User: The target is the regulatory protein RecX from Gammaproteobacteria.

Target sequence: MAKRETGCQTESEVYATAVGLLARREHSQRELETKLKTRGVMPELIESVLNRLVDERLQSDERFAEAYLRQRSGKGYGPRRIVAELRERGVDDALVSAQFREAVAQGEIDWYERAASVYSKKFGDRPIEDMKERAKRMRFLQYRGFDHDHIAVVLEGE

Starting minibinder: QEEEDEFWSNASMNRFMVEMFLEDIAEAAKEKAENGLDDEDLEFSIEQPLRLFMKFMREDAEEQQ

The predicted pose of the binder on its target:
């Protein structure tokens, strides 16, 4: 009766595993849940450990979202893509919206400046020679996750 | 003549989108090595790039029609 799962077997062991993951970087609650499930931890134990980590403030979707937004925007990804990535990782829509508003309001991110920087790094000062090249450059900025307004401003400066 | 030009243009765009997708996969692998990501994180890191790649490939095919 002692063993029913593969992987981590006690609350103490599961907790230590999760703390180890959090020590490397912030995680969303869904990310931790998924990693513990992959390790064969039973759902009730996962829930117990996650609740404890939240109560102890070792896990926070708010801190995760803030760190994720900072890191991804610094890598040249735009808001549409980062929102989709945060949703995939289970962060609540209201929290995502709040993080984005906060970053813009505090002057940490200007999405127009970020789109222009990414564009310049990719294409330099090379002029757009035809409509096929323009379409390619629009696709690049769309793939990076910038909104139509950001893209329009960047391409009008060409 | 116009059909031939459109064919080569489509191939160039497809190649460009493949390159963007491969750059994302390479970045995910680099982050795994540098930023405390593990194999499970790689799955998360690939899913959105793949969805975007497929979405854009489909949209470009529709626009060519």
């Amino acid at each position: 009766m002692a063993k029913r799962e593969t992987g981590c077997q006690t609350e103490s062991e599961v907790y230590a595993t999760a703390v180890g993951l959090l020590a490397r970087r912030e995680h969303s609650q869904r990310e931790l849940e998924t990693k513990l499930k992959t390790r064969g931890v039973m759902p009730e134990l996962i829930e117990s450990v996650l609740n404890r980590l939240v109560d102890e403030r070792l896990q926070s979707d708010e801190r995760f979202a803030e760190a994720y937004l900072r890191q991804r925007s610094g890598k040249g990804y735009g808001p549409r893509r980062i929102v989709a990535e945060l949703r995939e990782r289970g962060v609540d829509d209201a929290l995502v919206s709040a993080q984005f508003r906060e970053a813009v309001a505090q002057g940490e991110i200007d999405w127009y400046e970020r789109a222009a920087s990414v564009y310049s790094k990719k294409f330099g000062d090379r002029p757009i020679e035809d409509m096929k090249e323009r379409a390619k450059r629009m696709r690049f900025l769309q793939y990076r996750g910038f909104d139509h307004d950001h893209i329009a401003v960047v391409l009008e400066g060409e | 003549q116009e059909e031939e030009d459109e064919f080569w243009s489509n191939a160039s765009m497809n190649r460009f989108m493949v390159e963007m997708f491969l750059e994302d996969i390479a970045e995910a692998a680099k982050e795994k090595a540098e930023n405390g990501l593990d194999d499970e994180d790689l799955e998360f890191s690939i899913e959105q790039p793949l969805r975007l790649f497929m979405k854009f490939m489909r949209e470009d095919a529709e626009e060519q029609q």

Model: All structures and binding outcomes here are computer predictions, not measurements.

User: In the binder's first helix, F16 rests against target K122, K136 and F140. In its second, D41 pairs with target R25 and K35, and F44 lies on target E31 and R89. Does F16M/D41S/F44P improve affinity?

Model: No, predicted affinity drops, and the model cannot place this design reliably. Lost aromatic rings, a lost charge and a proline within a helix could each contribute.

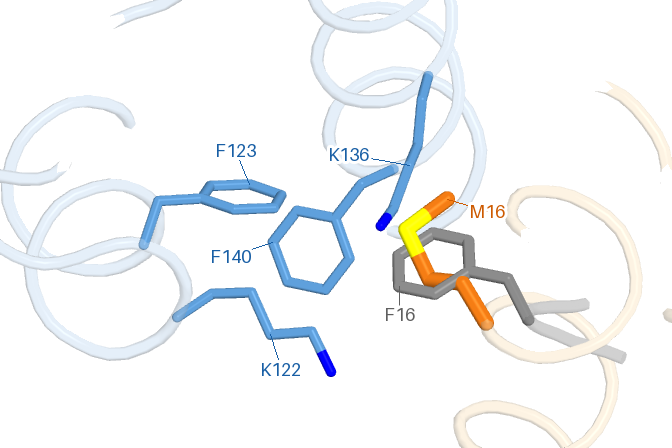
F16M beside target K122, F123, K136 and F140, with the old side chain gray, the new one orange and target residues blue. In every panel, a dashed line is a polar contact in that particular model; the discussion ignores those that don't recur across predictions.

User: Binder E3 has no lasting contact, M20 in the first helix touches target F140 and Y143, and R51 in the second pairs with target E88. Tell me plainly whether E3A/M20H/R51K helps or harms binding.

Model: It harms predicted binding. No dependable complex emerges, so neither the cause nor the responsible edit is clear.

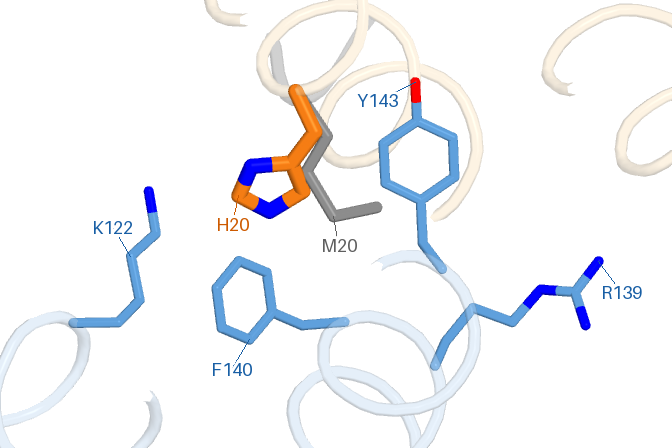
M20H with target K122, R139, F140 and Y143.

User: Binder E31 hydrogen-bonds to target Q71, E40 touches target K35 and pairs with R39, and R51 pairs with target E88. With E31D/E40F/R51E, would binding suffer?

Model: Yes, it is predicted to suffer, and the binder's placement is uncertain. E40F removes a charge suited to basic neighbors, while R51E may repel target E88.

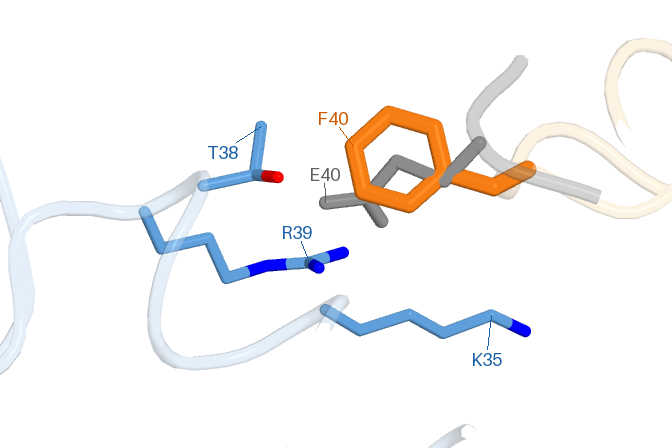
E40F with target K35, T38 and R39.

User: Binder loop residue L37 grazes target R25. In the second helix, L52 lies on target R81 and Y143, and F56 on target R139, Q142 and Y143. What is the expected effect of L37R/L52V/F56Y?

Model: It is expected to diminish binding, with no trustworthy arrangement to inspect. Valine may be too short, and the new arginine may repel target R25.

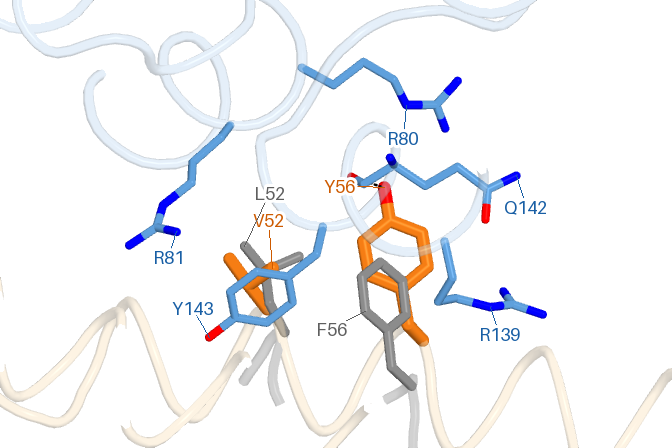
F56Y and L52V with target R80, R81, R139, Q142 and Y143.

User: Binder D24, in the first helix, hydrogen-bonds to target Y77 and Y143 and pairs with R81. Binder P49, in the second, skims target R81 and Y143, while F16 sits on target K122, K136 and F140. Does F16Q/D24Y/P49V improve affinity?

Model: No, predicted affinity drops sharply, and the model settles on no complex. Tyrosine probably cannot replace the compact, charged aspartate, though the other edits may matter as much.

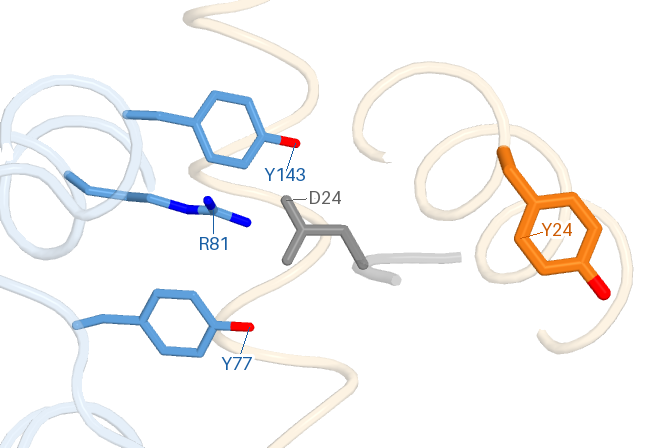
D24Y, laid onto the earlier design's pose, with target Y77, R81 and Y143.

User: Binder M20 touches target F140 and Y143, F44 touches target E31 and R89, and neighboring S45 has no lasting partner. Does M20H/F44Q/S45N help or harm?

Model: It helps predicted binding, and this design becomes the reference. H20 keeps the old contacts and adds target K122. Q44 rests on target R89, and N45 hydrogen-bonds to it, though binder E31 loses target Q71. Polar amides plausibly suit that arginine. M20H also appeared in a design that fared worse, so it earns no individual credit.

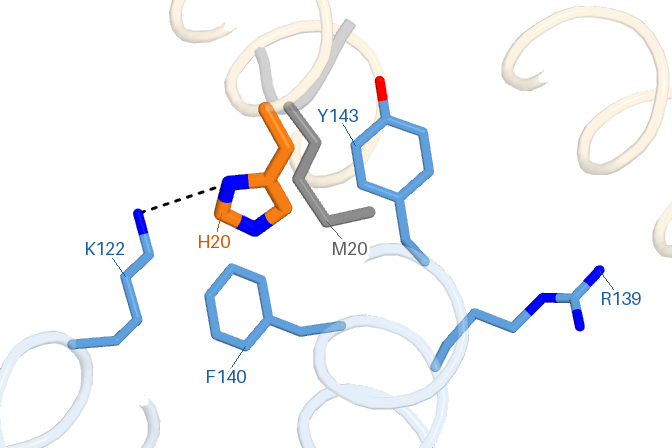
M20H with target K122, R139, F140 and Y143.

User: In the reference, binder F21 in the first helix brushes target Y143, E31 pairs with target K75, and Q48 in the second hydrogen-bonds to target E88 and R89. Would binding suffer with F21Y/E31K/Q48I?

Model: Yes, predicted binding suffers badly, and the docking is unreliable. Isoleucine's side chain cannot hydrogen-bond, and K31 likely faces a positive charge.

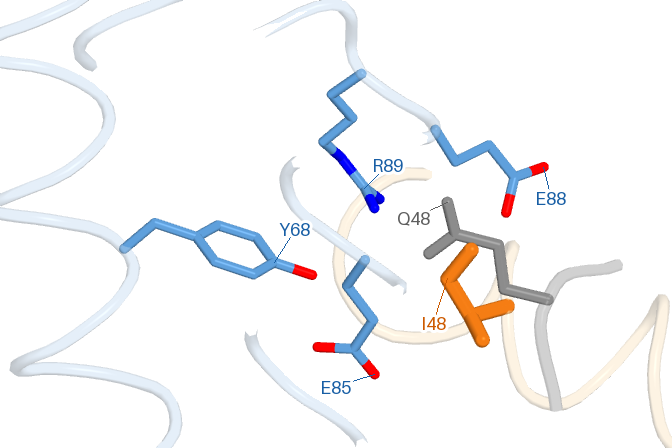
Q48I with target Y68, E85, E88 and R89.

User: Binder S12, in the opening loop, only just reaches target K136. What is the expected effect of S12E?

Model: It is expected to diminish binding. E12 forms salt bridges with target K132 and K136, but binder L52 loses target Y143, and binder F56 and E59 lose polar bonds to target R139. Those losses may outweigh the gains.

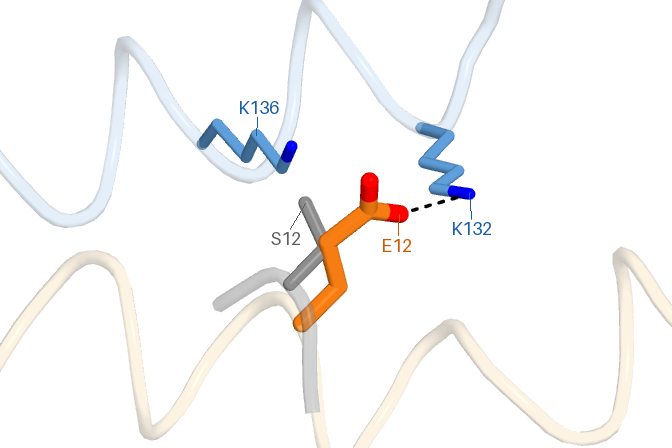
S12E with target K132 and K136.

User: Binder K30, in the first helix, has no lasting contact, L37 grazes target R25, and R51 pairs with target E88. Does K30R/L37M/R51K improve affinity?

Model: Yes, predicted affinity improves, making this the reference. M37 settles against target R25, perhaps through its longer, flexible chain. R30 still has no regular partner and K51 hardly reaches target E88, so the old salt bridge seems dispensable. No edit is tested alone here.

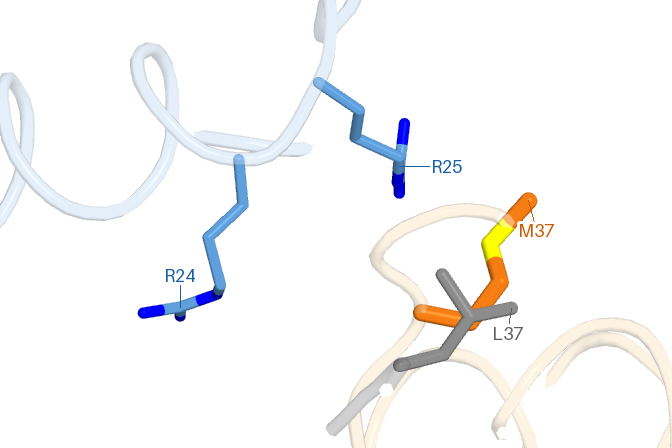
L37M with target R24 and R25.

User: Binder N35, in the loop between the helices, lightly touches target R25 and Q71. Does N35E help or harm?

Model: It greatly harms predicted binding and leaves no credible complex. Contacts offer no explanation, though the loop's shape may depend on this asparagine.

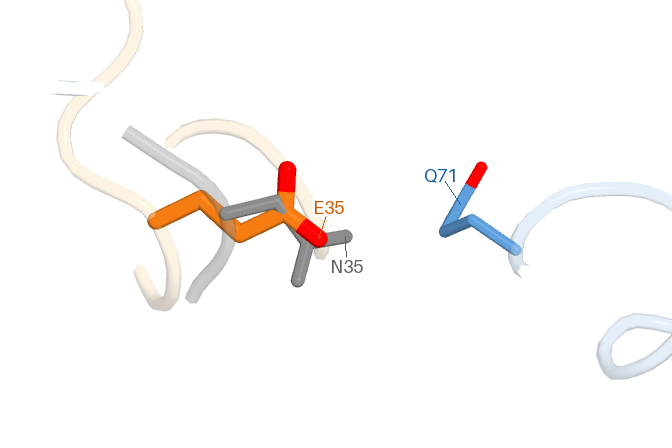
N35E, laid onto the earlier design's pose, with target Q71.

User: Binder F16 nestles among target K122, F123, K136 and F140. With F16Q alone, would binding suffer?

Model: Yes, severely, by the prediction. Q16 keeps only target K136, and binder H20, L52 and F56 lose contacts too. Aromatic rings and the hydrocarbon stems of lysines apparently favor a large nonpolar partner.

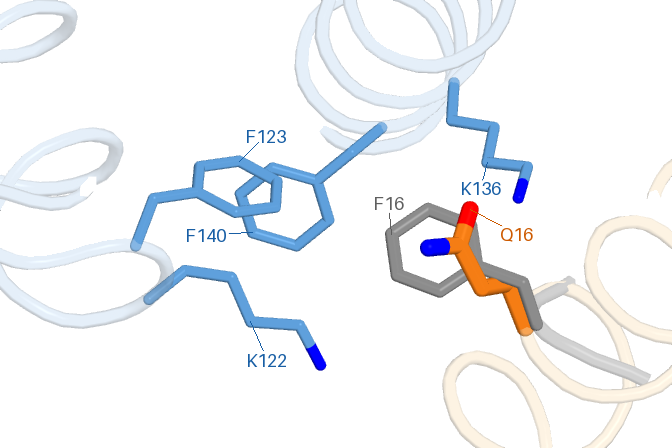
F16Q with target K122, F123, K136 and F140.

User: Binder N35 lightly touches target R25 and Q71, P49 skims target R81 and Y143, and F53 in the second helix brushes target Y143. What is the expected effect of N35F/P49E/F53L?

Model: It is expected to diminish binding greatly. F35 lies on target Q71 and K75, and L53 still brushes target Y143. E49 pairs with target R72 and R81 but approaches acidic target E85, and binder D24 loses target Y143. That disruption may matter, as may replacing N35 again.

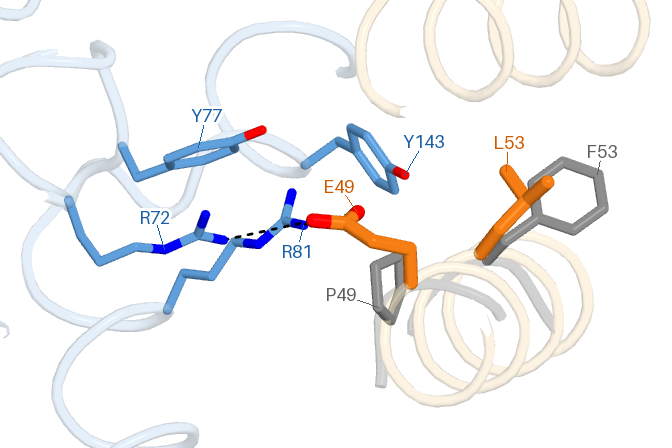
P49E and F53L with target R72, Y77, R81 and Y143.

User: Binder M17, in the first helix, rests on target R139 and Y143. F21 brushes target Y143, and P49 skims target R81 and Y143. Does M17T/F21Y/P49R improve affinity?

Model: No, predicted affinity is about steady, and the reference stays. T17 hydrogen-bonds to target R139 and still touches Y143, while Y21 remains marginal. R49 sits near like charges on target R72, R81 and R89. Gains and losses may cancel.

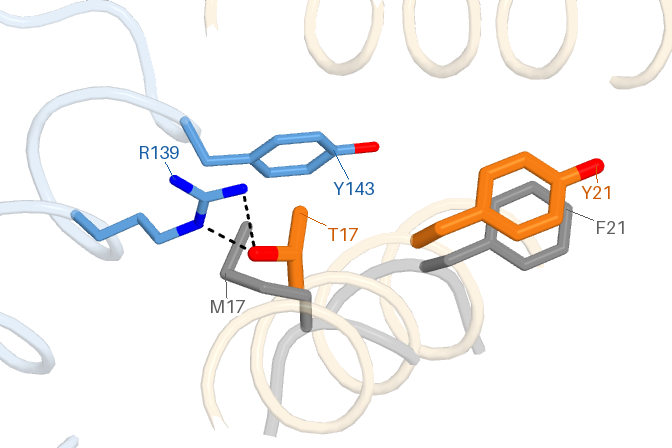
M17T and F21Y with target R139 and Y143.

User: Binder D41 pairs with target R25 and K35, and P49 skims target R81 and Y143. Binder F56 covers target R139, Q142 and Y143, its backbone hydrogen-bonding to R139. Does D41Q/P49E/F56D help or harm?

Model: It strongly harms predicted binding, with no convincing placement. Losing D41's charge and F56's broad ring are both plausible causes.

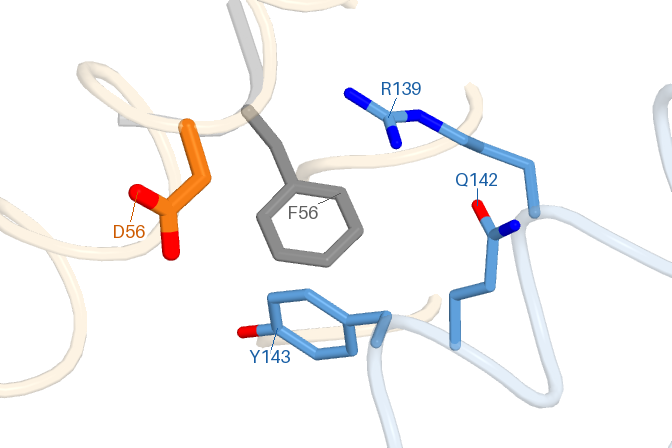
F56D, laid onto the earlier design's pose, with target R139, Q142 and Y143.

User: Binder G36, in the connecting loop, just reaches target R24 and R25. Would binding suffer with G36E?

Model: Yes, predicted binding suffers heavily. E36 pairs with target K75, but binder M37 leaves target R25, and binder E31 switches from target R72 to K75. The loop probably needs glycine's backbone freedom.

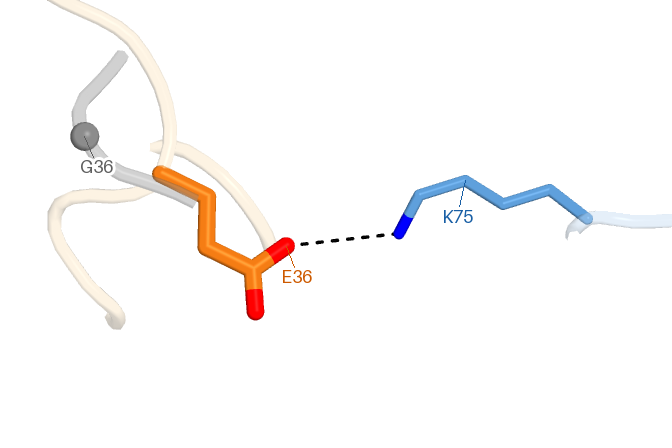
G36E with target K75, the old binder laid onto the new pose.

User: Binder S9, in the opening loop, touches target K132. E19, in the first helix, pairs with target K122, and Q44 rests on target R89. What is the expected effect of S9D/E19G/Q44E?

Model: It is expected to diminish binding substantially. D9 gains a salt bridge to target K132, but G19 loses its partner and E44 hardly meets target R89. Binder contacts with target R139 and Y143 also shift. Glycine may loosen the helix, though its share is unknown.

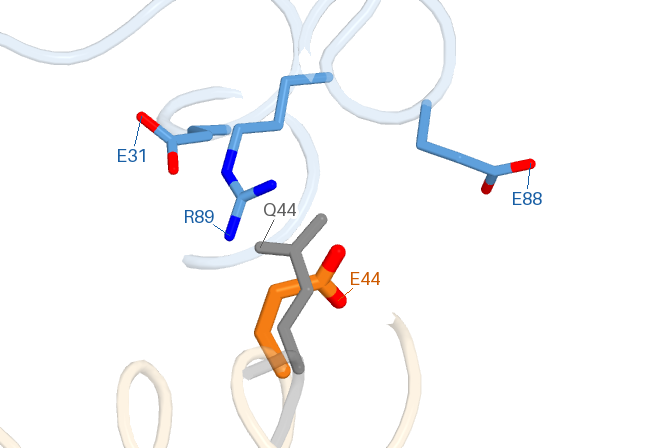
Q44E with target E31, E88 and R89.

User: Binder H20 touches target K122, F140 and Y143. Does H20W improve affinity?

Model: Yes, predicted affinity improves, and this is the new reference. W20 spans target K136, R139, F140 and Y143. Binder F16 gives up target F123 and F140, and M17 gives up target R139, suggesting the larger ring takes over part of their role.

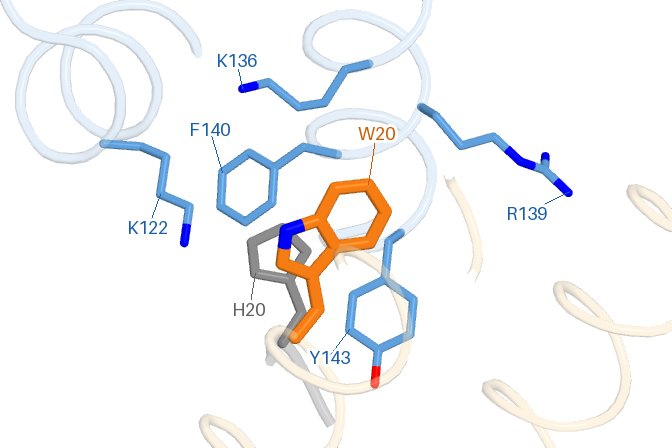
H20W with target K122, K136, R139, F140 and Y143.

User: Binder R15, in the first helix, has no lasting contact. W20 spans target K136, R139, F140 and Y143, and E31 hydrogen-bonds to target Q71 and pairs with R72. Does R15L/W20H/E31K help or harm?

Model: It markedly harms predicted binding, and the binder docks differently. H20 keeps only target Y143, K31 has no regular partner, and L15 grazes target E88. The smaller ring and reversed charge probably both contribute.

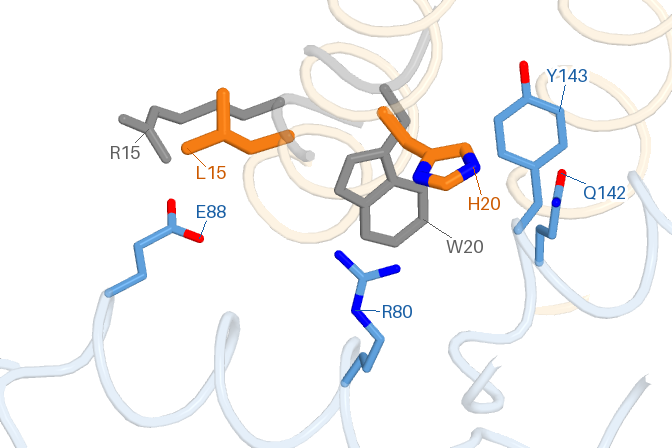
W20H and R15L with target R80, E88, Q142 and Y143, the old binder laid onto the new pose.

User: Which design is best overall?

Model: The one carrying M20W/K30R/L37M/F44Q/S45N/R51K relative to the start. It is predicted to bind far better, with a confidently modelled interface.

Its sequence: QEEEDEFWSNASMNRFMVEWFLEDIAEAAREKAENGMDDEDLEQNIEQPLKLFMKFMREDAEEQQ

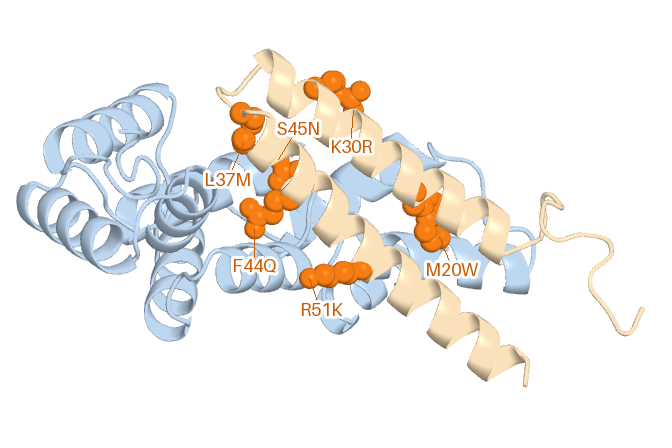
The whole final complex, target pale blue and binder pale orange, with side chains that differ from the start as orange spheres.

User: What does this target want from a binder?

Model: The predictions favor large nonpolar side chains against target K136, R139, F140 and Y143, supplied by binder M13, F16, W20, L52 and F56. Single edits support phenylalanine over glutamine at 16 and tryptophan over histidine at 20.

Around that patch, they favor acids facing basic target residues: binder E23 with K122, D24 with R81, E27 with K75, E31 with R72, D38, E40 and D41 around R25, K35 and R39, and E59 and D60 with R139. Binder amides Q44, N45 and Q48 meet target R89. These preferences rest on modelled contacts and combined edits, so they are less certain.

The predictions argue against replacing binder N35 or G36, and less directly against lysine at 31. They also discourage adding acids merely because the target is basic: S12E and G36E each gain salt bridges, yet disturb other contacts and lower predicted binding.